# Designing a nanobody against a bacterial antitoxin SocA-like Panacea domain-containing protein

Target sequence: MKAMDVAARIINRCIDMNNPISNLKLQKILYFINMHYLVNRQKHLIDGELFEAWQYGPVIEEVYNKYAVFVANPIKVRDIRANIEHFPQDDANMLYNFIDKAANVPSWQLVEFSHARGGAWDRVYRDGVGAHEIIPNVFIEEEARSIRERQ

Starting nanobody (both chains are numbered sequentially): QVQLVESGGGLVQAGDSLRLSCAASGRTVDDYYIGWFRQALGKEREFVAVINWSGGRTYYTDSVKGRFTISRDNAKNTVYLQMNSLKPEDTAVYYCARDDGNNPIVWLMPNVIDYWGQGTQVTVSS

Predicted structure:
């Protein structure tokens, strides 16, 4: 799925559950829903777009820029993209359940989770040296593999 | 192997307090995450609170923040969940869980967590 279509689904689900989210939390849920899909299906949910290593965790710049108008405020305006592009039918319940769980975690805790030592973001950000650099998908795949395979 | 034994559950009234304990035994590692999930009837298990054992850093779900406190006693290998101002919606089976990995995102992915206790019932009547 395109990152914008996944973002629309996240936004509209959070509105439906009476728990609208900020742009910051949206970016963290985008990263973690893709990680969740990698762990459970061994493929990316978000296809073709790359995450960047920002100070407060992974970001897809195109999605960030679309919702920058809300600043730090909850996004309370539905996105019509969610009426067009749907999650894979066999995975929709799993993905919506994950969205609901992640939306109930404070944004700063999700930021700290995304900063996991040795994780994909950490390997690129390197205390600011790699700020705004692309996080290679192979680093995200390696992080997902380490979660699935604990040795 | 790791064994986790929960205690402290029971039936209480809204506004009451309870303290859950989780005694851990078995394998020793340098660091891990240990904490609590809960599962209400007909719902999936949800994250409640977790503590990083060595650093003592704590994380909470929004619905319990300010009411619940997770803590540890290194000498007893025990983690506690102090639950204050209990509400009927806190009614659930509370599970102790431990993950020996270093990635806290697993607390949003309970299927990948290493070790679970048997659970203890907490029932809050109005």
């Amino acid at each position: 799925m395109k990152a914008m279509d996944v973002a629309a689904r996240i936004i509209n689900r959070c509105i439906d559950m009476n728990n609208p989210i900020s742009n910051l939390k949206l970016q963290k849920i985008l990263y973690f829903i893709n990680m969740h899909y990698l762990v459970n299906r061994q493929k990316h949910l978000i296809d073709g777009e790359l995450f960047e290593a920002w100070q407060y965790g992974p970001v897809i710049e195109e999605v960030y820029n679309k919702y920058a108008v809300f600043v730090a405020n909850p996004i309370k305006v539905r996105d019509i993209r969610a009426n067009i592009e749907h999650f894979p039918q066999d995975d929709a319940n799993m993905l919506y359940n994950f969205i609901d769980k992640a939306a109930n975690v404070p944004s700063w805790q999700l930021v700290e989770f995304s900063h996991a030592r040795g994780g994909a973001w950490d390997r690129v950000y390197r205390d600011g040296v790699g700020a705004h650099e692309i996080i290679p998908n192979v680093f995200i795949e390696e992080e997902a593999r380490s979660i699935r395979e604990r040795q | 192997q790791v064994q986790l034994v929960e205690s402290g559950g029971g039936l209480v009234q809204a506004g009451d307090s309870l303290r859950l304990s989780c005694a851990a035994s078995g394998r020793t590692v340098d660091d891990y995450y240990i904490g609590w999930f809960r599962q209400a009837l007909g719902k999936e298990r949800e994250f409640v609170a977790v503590i990083n054992w060595s650093g003592g850093r704590t994380y909470y779900t929004d619905s319990v923040k300010g009411r619940f406190t997770i803590s540890r006693d290194n000498a007893k290998n025990t983690v506690y969940l102090q639950m204050n101002s209990l509400k009927p919606e806190d009614t659930a089976v509370y599970y102790c869980a431990r993950d020996d990995g270093n990635n806290p995102i697993v607390w949003l992915m309970p299927n990948v967590i290493d070790y679970w206790g048997q659970g203890t019932q907490v029932t809050v009547s109005s």

Every structure and outcome here is a prediction, with no binding experiment behind it.

## 1. Would D114->K be predicted to mature affinity?

The binder's D114, in CDR3, forms a salt bridge with the target's R150. The edit does mature predicted affinity and becomes the baseline. K114 only grazes the target's Q151, while the binder's V106 and L108 gain contact with the target's R150 and V105, respectively. That added packing may outweigh the lost bridge.

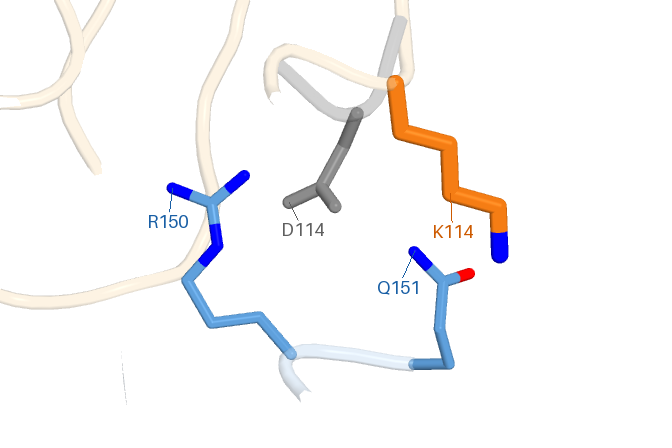
D114->K near the target's R150 and Q151, with the old side chain gray, the new one orange and target residues blue. Each close-up shows one of several predicted models, with close polar atoms joined by dashes; some don't hold up in repeat predictions, and the text doesn't count them.

## 2. Does the N103->I mutant represent an improvement in predicted binding?

N103, in CDR3, hydrogen-bonds to the target's E143 and rests against its I147. The prediction is a regression, so the baseline stays. Isoleucine keeps the I147 contact but cannot donate a side-chain hydrogen bond, which probably explains the decline.

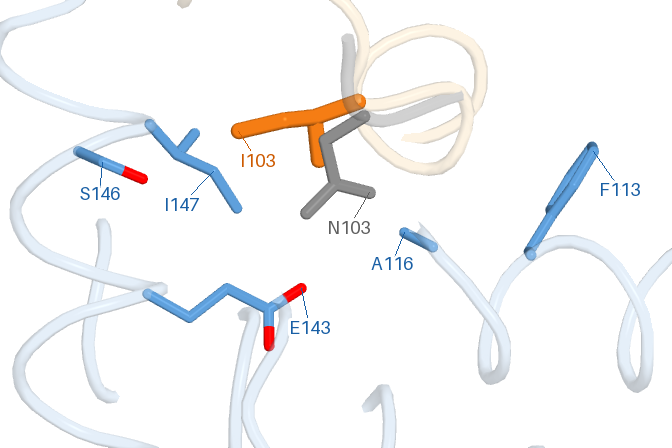
N103->I with the target's F113, E143 and I147.

## 3. Is predicted binding gained or reduced with I105->F?

The binder's I105, in CDR3, lies against the target's F32. Predicted binding is reduced, and the edit is dropped. Phenylalanine also reaches the target's M35, H36, F98 and I147, but the binder's L108 and M109 lose packing. The ring seems to crowd out its neighbors.

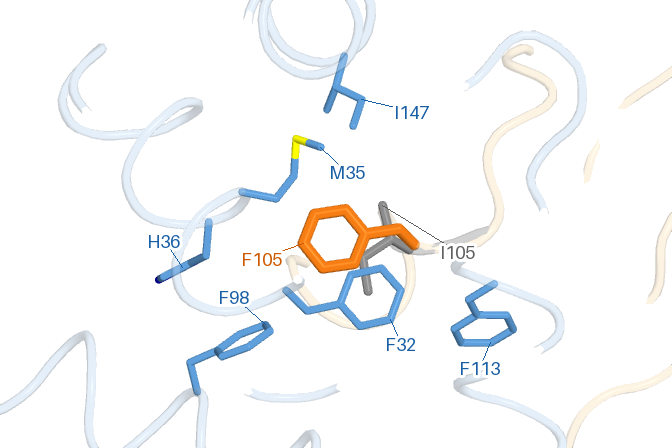
I105->F among the target's F32, M35, H36 and F98.

## 4. If we introduce D99->R, should we expect the binder to improve?

D99, in CDR3, makes a salt bridge with the target's R150. Expect no meaningful change; the baseline stands. Arginine instead hydrogen-bonds to the backbone of the target's I147, and the binder's V106 and V112 let go of R150. The new bond may offset these losses.

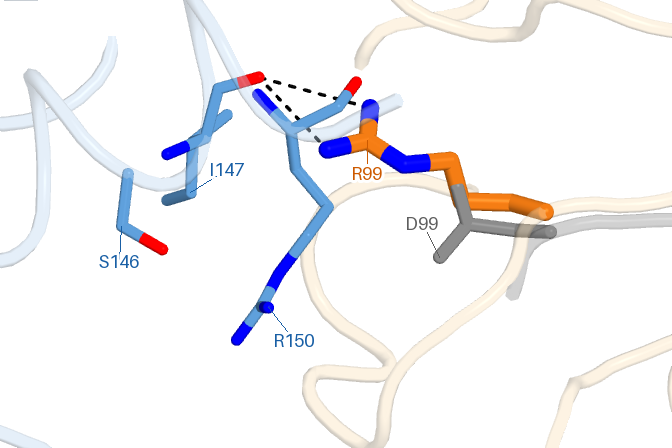
D99->R beside the target's I147 and R150.

## 5. Would G55->T + P104->E count as affinity-maturing in the model?

The binder's G55, in CDR2, has no lasting target contact, and its P104, in CDR3, sits against the target's F113. The pair matures predicted affinity and is carried forward. T55 still makes no stable contact, E104 still meets F113, and the binder's V106 loses the target's R150. These contacts do not explain the gain, and neither edit can be credited alone.

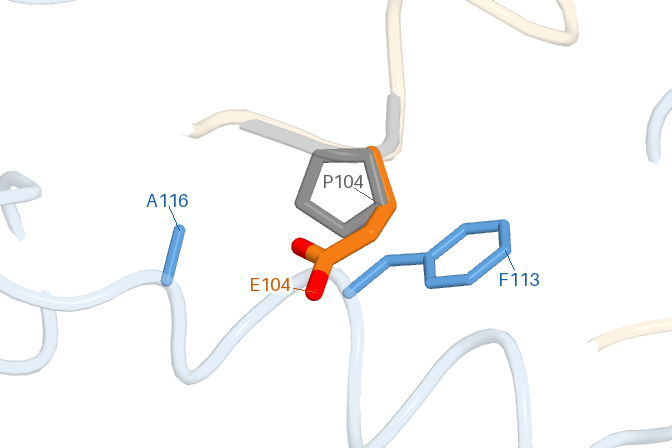
P104->E near the target's F113 and A116.

## 6. Does D99->E + E104->P + V112->A improve modelled binding?

In CDR3, D99 pairs with the target's R150 and E104 touches its F113. V112 packs against the target's I147 and makes a backbone hydrogen bond with R150. The model shows a large regression, and the baseline stays. E99 keeps the salt bridge and P104 keeps F113, but A112 loses the hydrogen bond and only brushes the target. The binder's N103 also leaves I147. A looser hold on this patch may be responsible, though no edit is isolated.

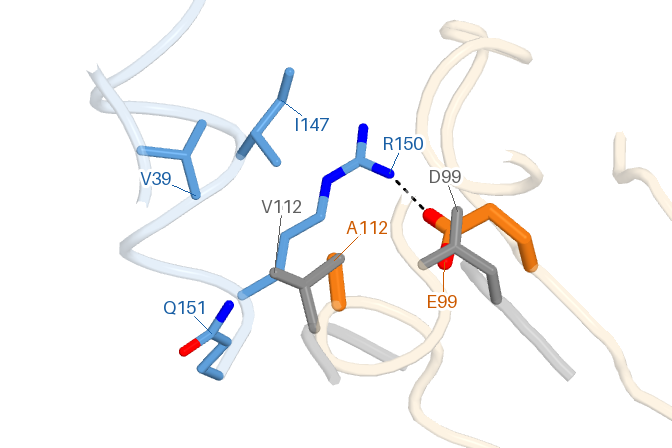
V112->A + D99->E around the target's I147, R150 and Q151.

## 7. Is computed binding gained or reduced with E104->P + W107->F + V112->A?

The binder's E104 again starts on the target's F113, and V112 on its I147 and R150. W107, also in CDR3, has no consistent contact. Computed binding is gained, making this the baseline.

F107 joins P104 against F113, and A112 keeps the backbone bond to R150, although packing on I147 thins. The framework's F47, D62 and S63 gain contacts with the target's V105, K25 and N104, respectively. Mutant 6 shares two of these edits, so the contrast suggests that F107 helps, E99 hurts, or both.

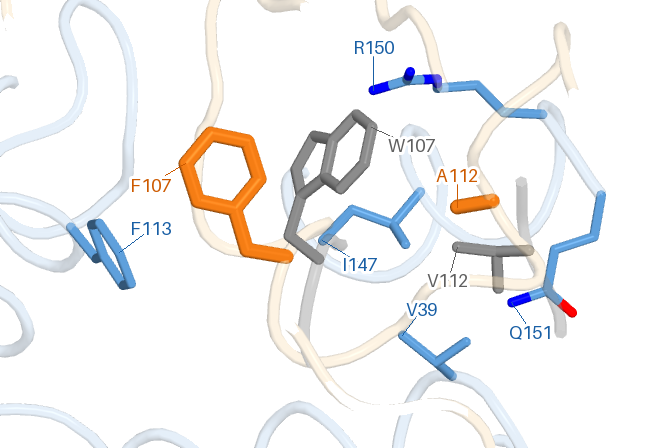
V112->A + W107->F with the target's F113, I147 and R150.

## 8. Should we expect R57->N + Y59->M to improve the binder?

In CDR2, R57 forms a salt bridge with the target's E112. Y59 hydrogen-bonds to E112 and packs against it and the target's Q109 and F113. Expect a steep decline; the pair is discarded. N57 has no stable contact, and M59 keeps only Q109 and F113. Losing both polar links to E112 is the likely cause.

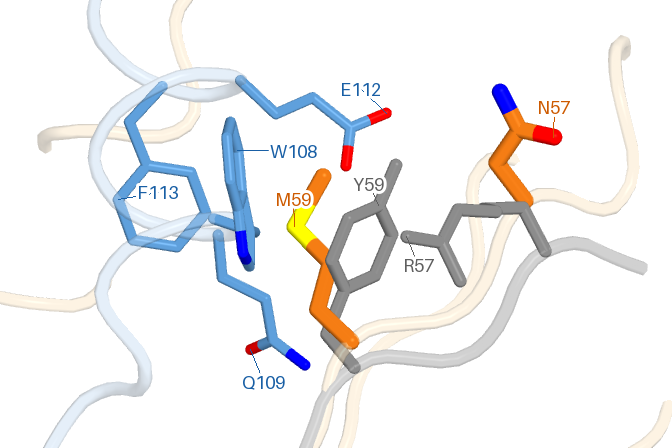
Y59->M + R57->N facing the target's Q109, E112 and F113.

## 9. Would P104->I be considered affinity-maturing in the prediction?

The binder's restored P104 rests on the target's F113. The edit erodes predicted affinity and is not kept. Isoleucine touches both F113 and the target's E112, while the binder's L108 shifts from the target's A102 toward F113. Its branched side chain may disturb the loop's fit.

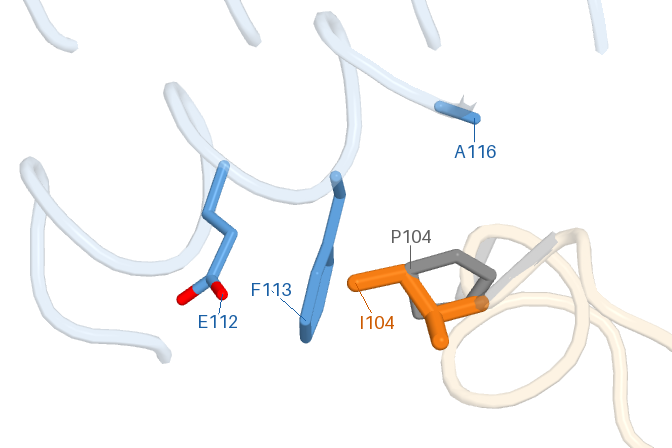
P104->I beside the target's E112, F113 and A116.

## 10. Does the I105->Y mutant represent a predicted improvement?

The binder's I105 now touches the target's F32, M35 and I147. A large regression is predicted, so isoleucine stays. Tyrosine keeps those contacts and adds the target's V39, but the binder's Y59 and S63 lose their hydrogen bonds to the target's E112 and N104. As with phenylalanine, a bulky ring appears to unsettle contacts elsewhere.

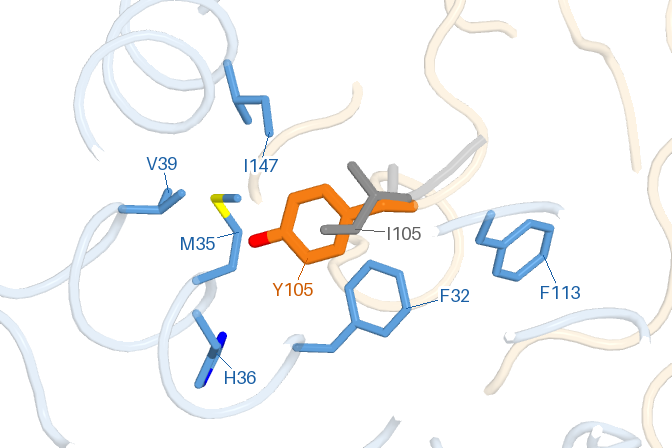
I105->Y among the target's F32, M35, V39 and I147.

## 11. Is modelled binding gained or reduced with Y59->M + P104->S + P110->G?

The binder's Y59 holds the target's Q109, E112 and F113. In CDR3, P104 meets F113 and P110 skims the target's K101. Modelled binding is sharply reduced, and the baseline stands. The mutant cannot be placed reliably, so its contacts are unknown. Removing two prolines may loosen CDR3 just as the tyrosine's hydrogen bond disappears.

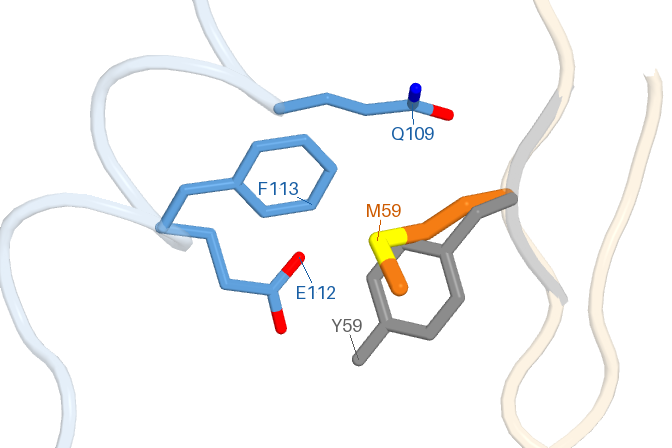
Y59->M laid onto the earlier design's pose, with the target's Q109, E112 and F113.

## 12. If we introduce T58->N + Y59->F, should we expect improvement?

In CDR2, T58 lightly touches the target's Q109, and Y59 hydrogen-bonds to its E112. Expect a decline; neither edit is kept. N58 makes no lasting contact, while F59 preserves the tyrosine's packing without its hydrogen bond. The missing hydroxyl plausibly matters, though N58 may share the cost.

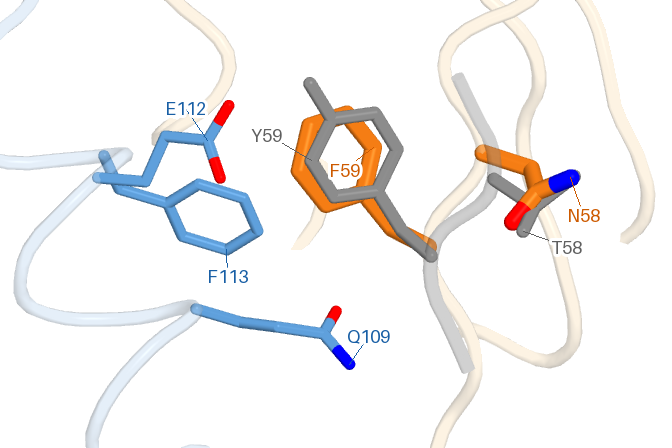
Y59->F + T58->N near the target's Q109, E112 and F113.

## 13. Would N103->S + L108->S mature predicted affinity?

In CDR3, N103 hydrogen-bonds to the target's E143 and touches its A116, while L108 nestles against the target's F32, F98 and A102. The pair severely erodes predicted affinity and is dropped. No trustworthy binding pose emerges. Serine is probably too small and polar to replace leucine, and may be too short to reach E143.

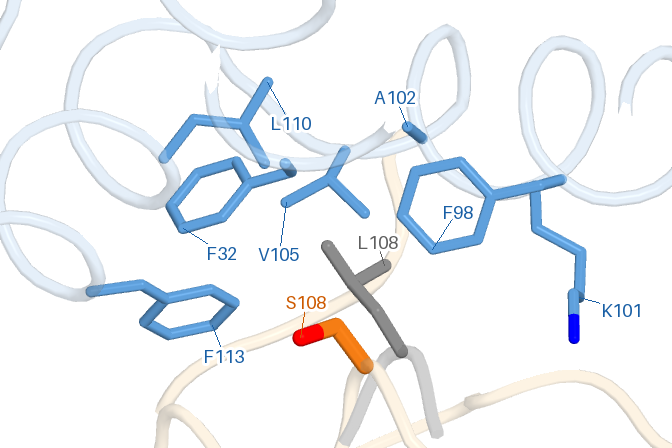
L108->S laid onto the earlier design's pose, among the target's F32, F98 and A102.

## 14. Does M109->H + N111->Q improve computed binding?

In CDR3, M109 packs against the target's M35, H36 and F98, and N111 against its Q151. The computed result is a large regression, leaving the baseline in place. H109 keeps H36 and reaches the target's I147 but loses M35 and F98, while Q111 makes only glancing contacts. A rigid, polar ring may suit this largely hydrophobic patch poorly, though the edits are not separated.

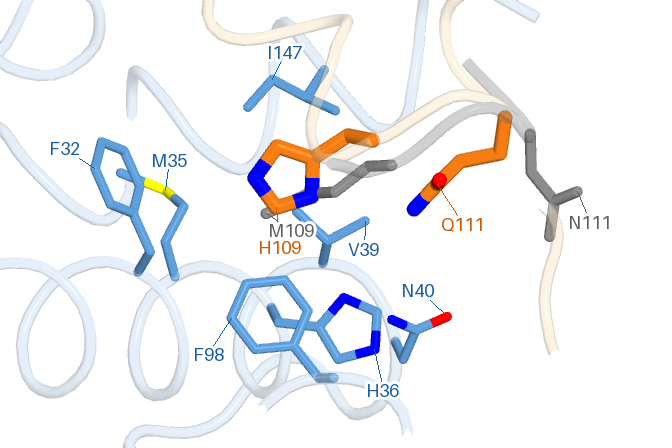
M109->H + N111->Q near the target's M35, H36, N40 and F98.

## 15. Is predicted binding gained or reduced with R57->K + D99->M + M109->K?

The binder's R57 and D99 form salt bridges with the target's E112 and R150, and M109 lies against its M35, H36 and F98. Predicted binding is greatly reduced, and the edits are discarded. The model finds no dependable pose. Placing lysine's charge in the hydrophobic patch is one plausible cause, but the other edits may contribute.

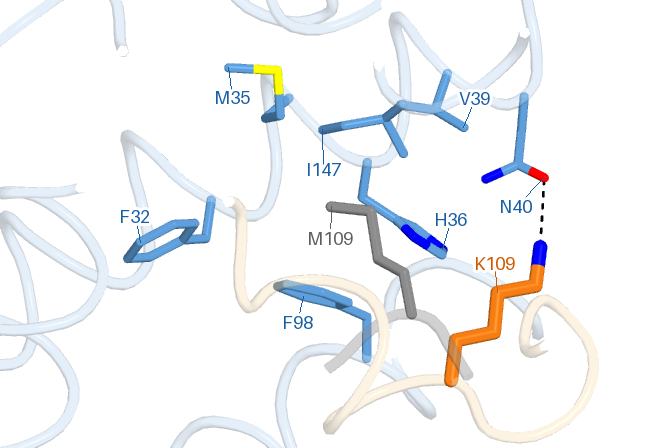
M109->K with the target's M35, H36 and F98.

## 16. Should we expect N52->K + N111->S to improve the binder?

N52, in CDR2, has no stable target contact, and N111, in CDR3, touches the target's Q151. Expect no meaningful change; the baseline is retained. K52 likewise finds no partner, while S111 hydrogen-bonds to Q151, apparently an even trade.

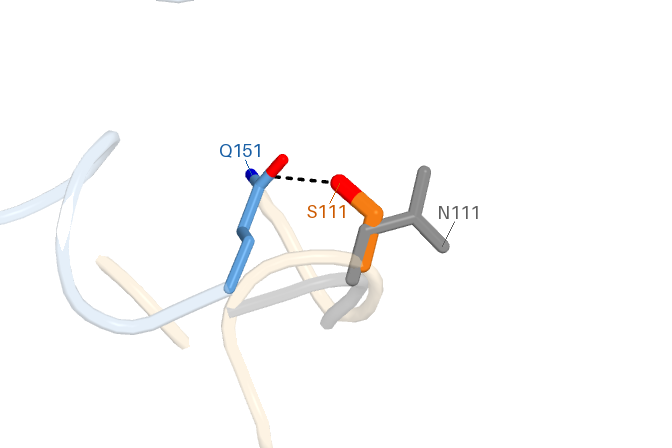
N111->S beside the target's Q151.

## What this target wants from a binder

Mutant 7 is the best design, predicted to bind far better than the start. It carries G55->T + W107->F + V112->A + D114->K, with proline restored at position 104.

Final sequence: QVQLVESGGGLVQAGDSLRLSCAASGRTVDDYYIGWFRQALGKEREFVAVINWSTGRTYYTDSVKGRFTISRDNAKNTVYLQMNSLKPEDTAVYYCARDDGNNPIVFLMPNAIKYWGQGTQVTVSS

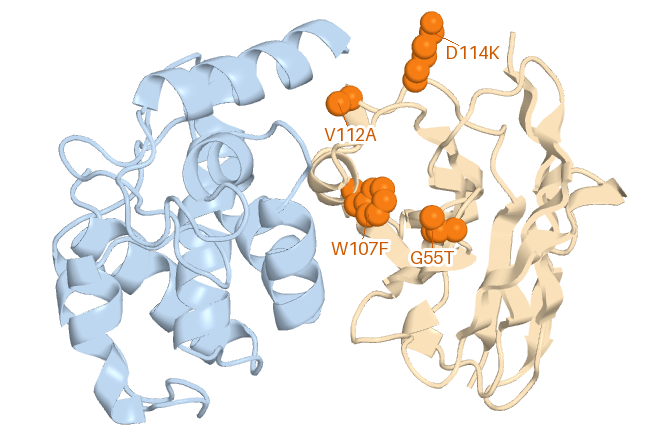
The final complex, with the target pale blue, the binder pale orange and side chains that differ from the start as orange spheres.

The predictions favor medium-sized, nonpolar side chains at the binder's I105, L108 and M109, covering the target's F32, M35 and F98. The binder's P104 and F107 pack against the target's F113.

Around this core, they favor specific polar partners: the binder's R57 and Y59 for the target's E112, and the binder's N103 for the target's E143. In the framework, E44 and D62 pair with the target's K101 and K25. Salt bridges to the target's R150 appear more negotiable: lysine is preferred at binder position 114, and arginine is tolerated at 99.

The predictions argue against aromatic rings at binder position 105, isoleucine at 103 or 104, and giving up the bonds to the target's E112. Polar or charged replacements at binder positions 108 and 109 also look unfavorable, although they appear only alongside other edits.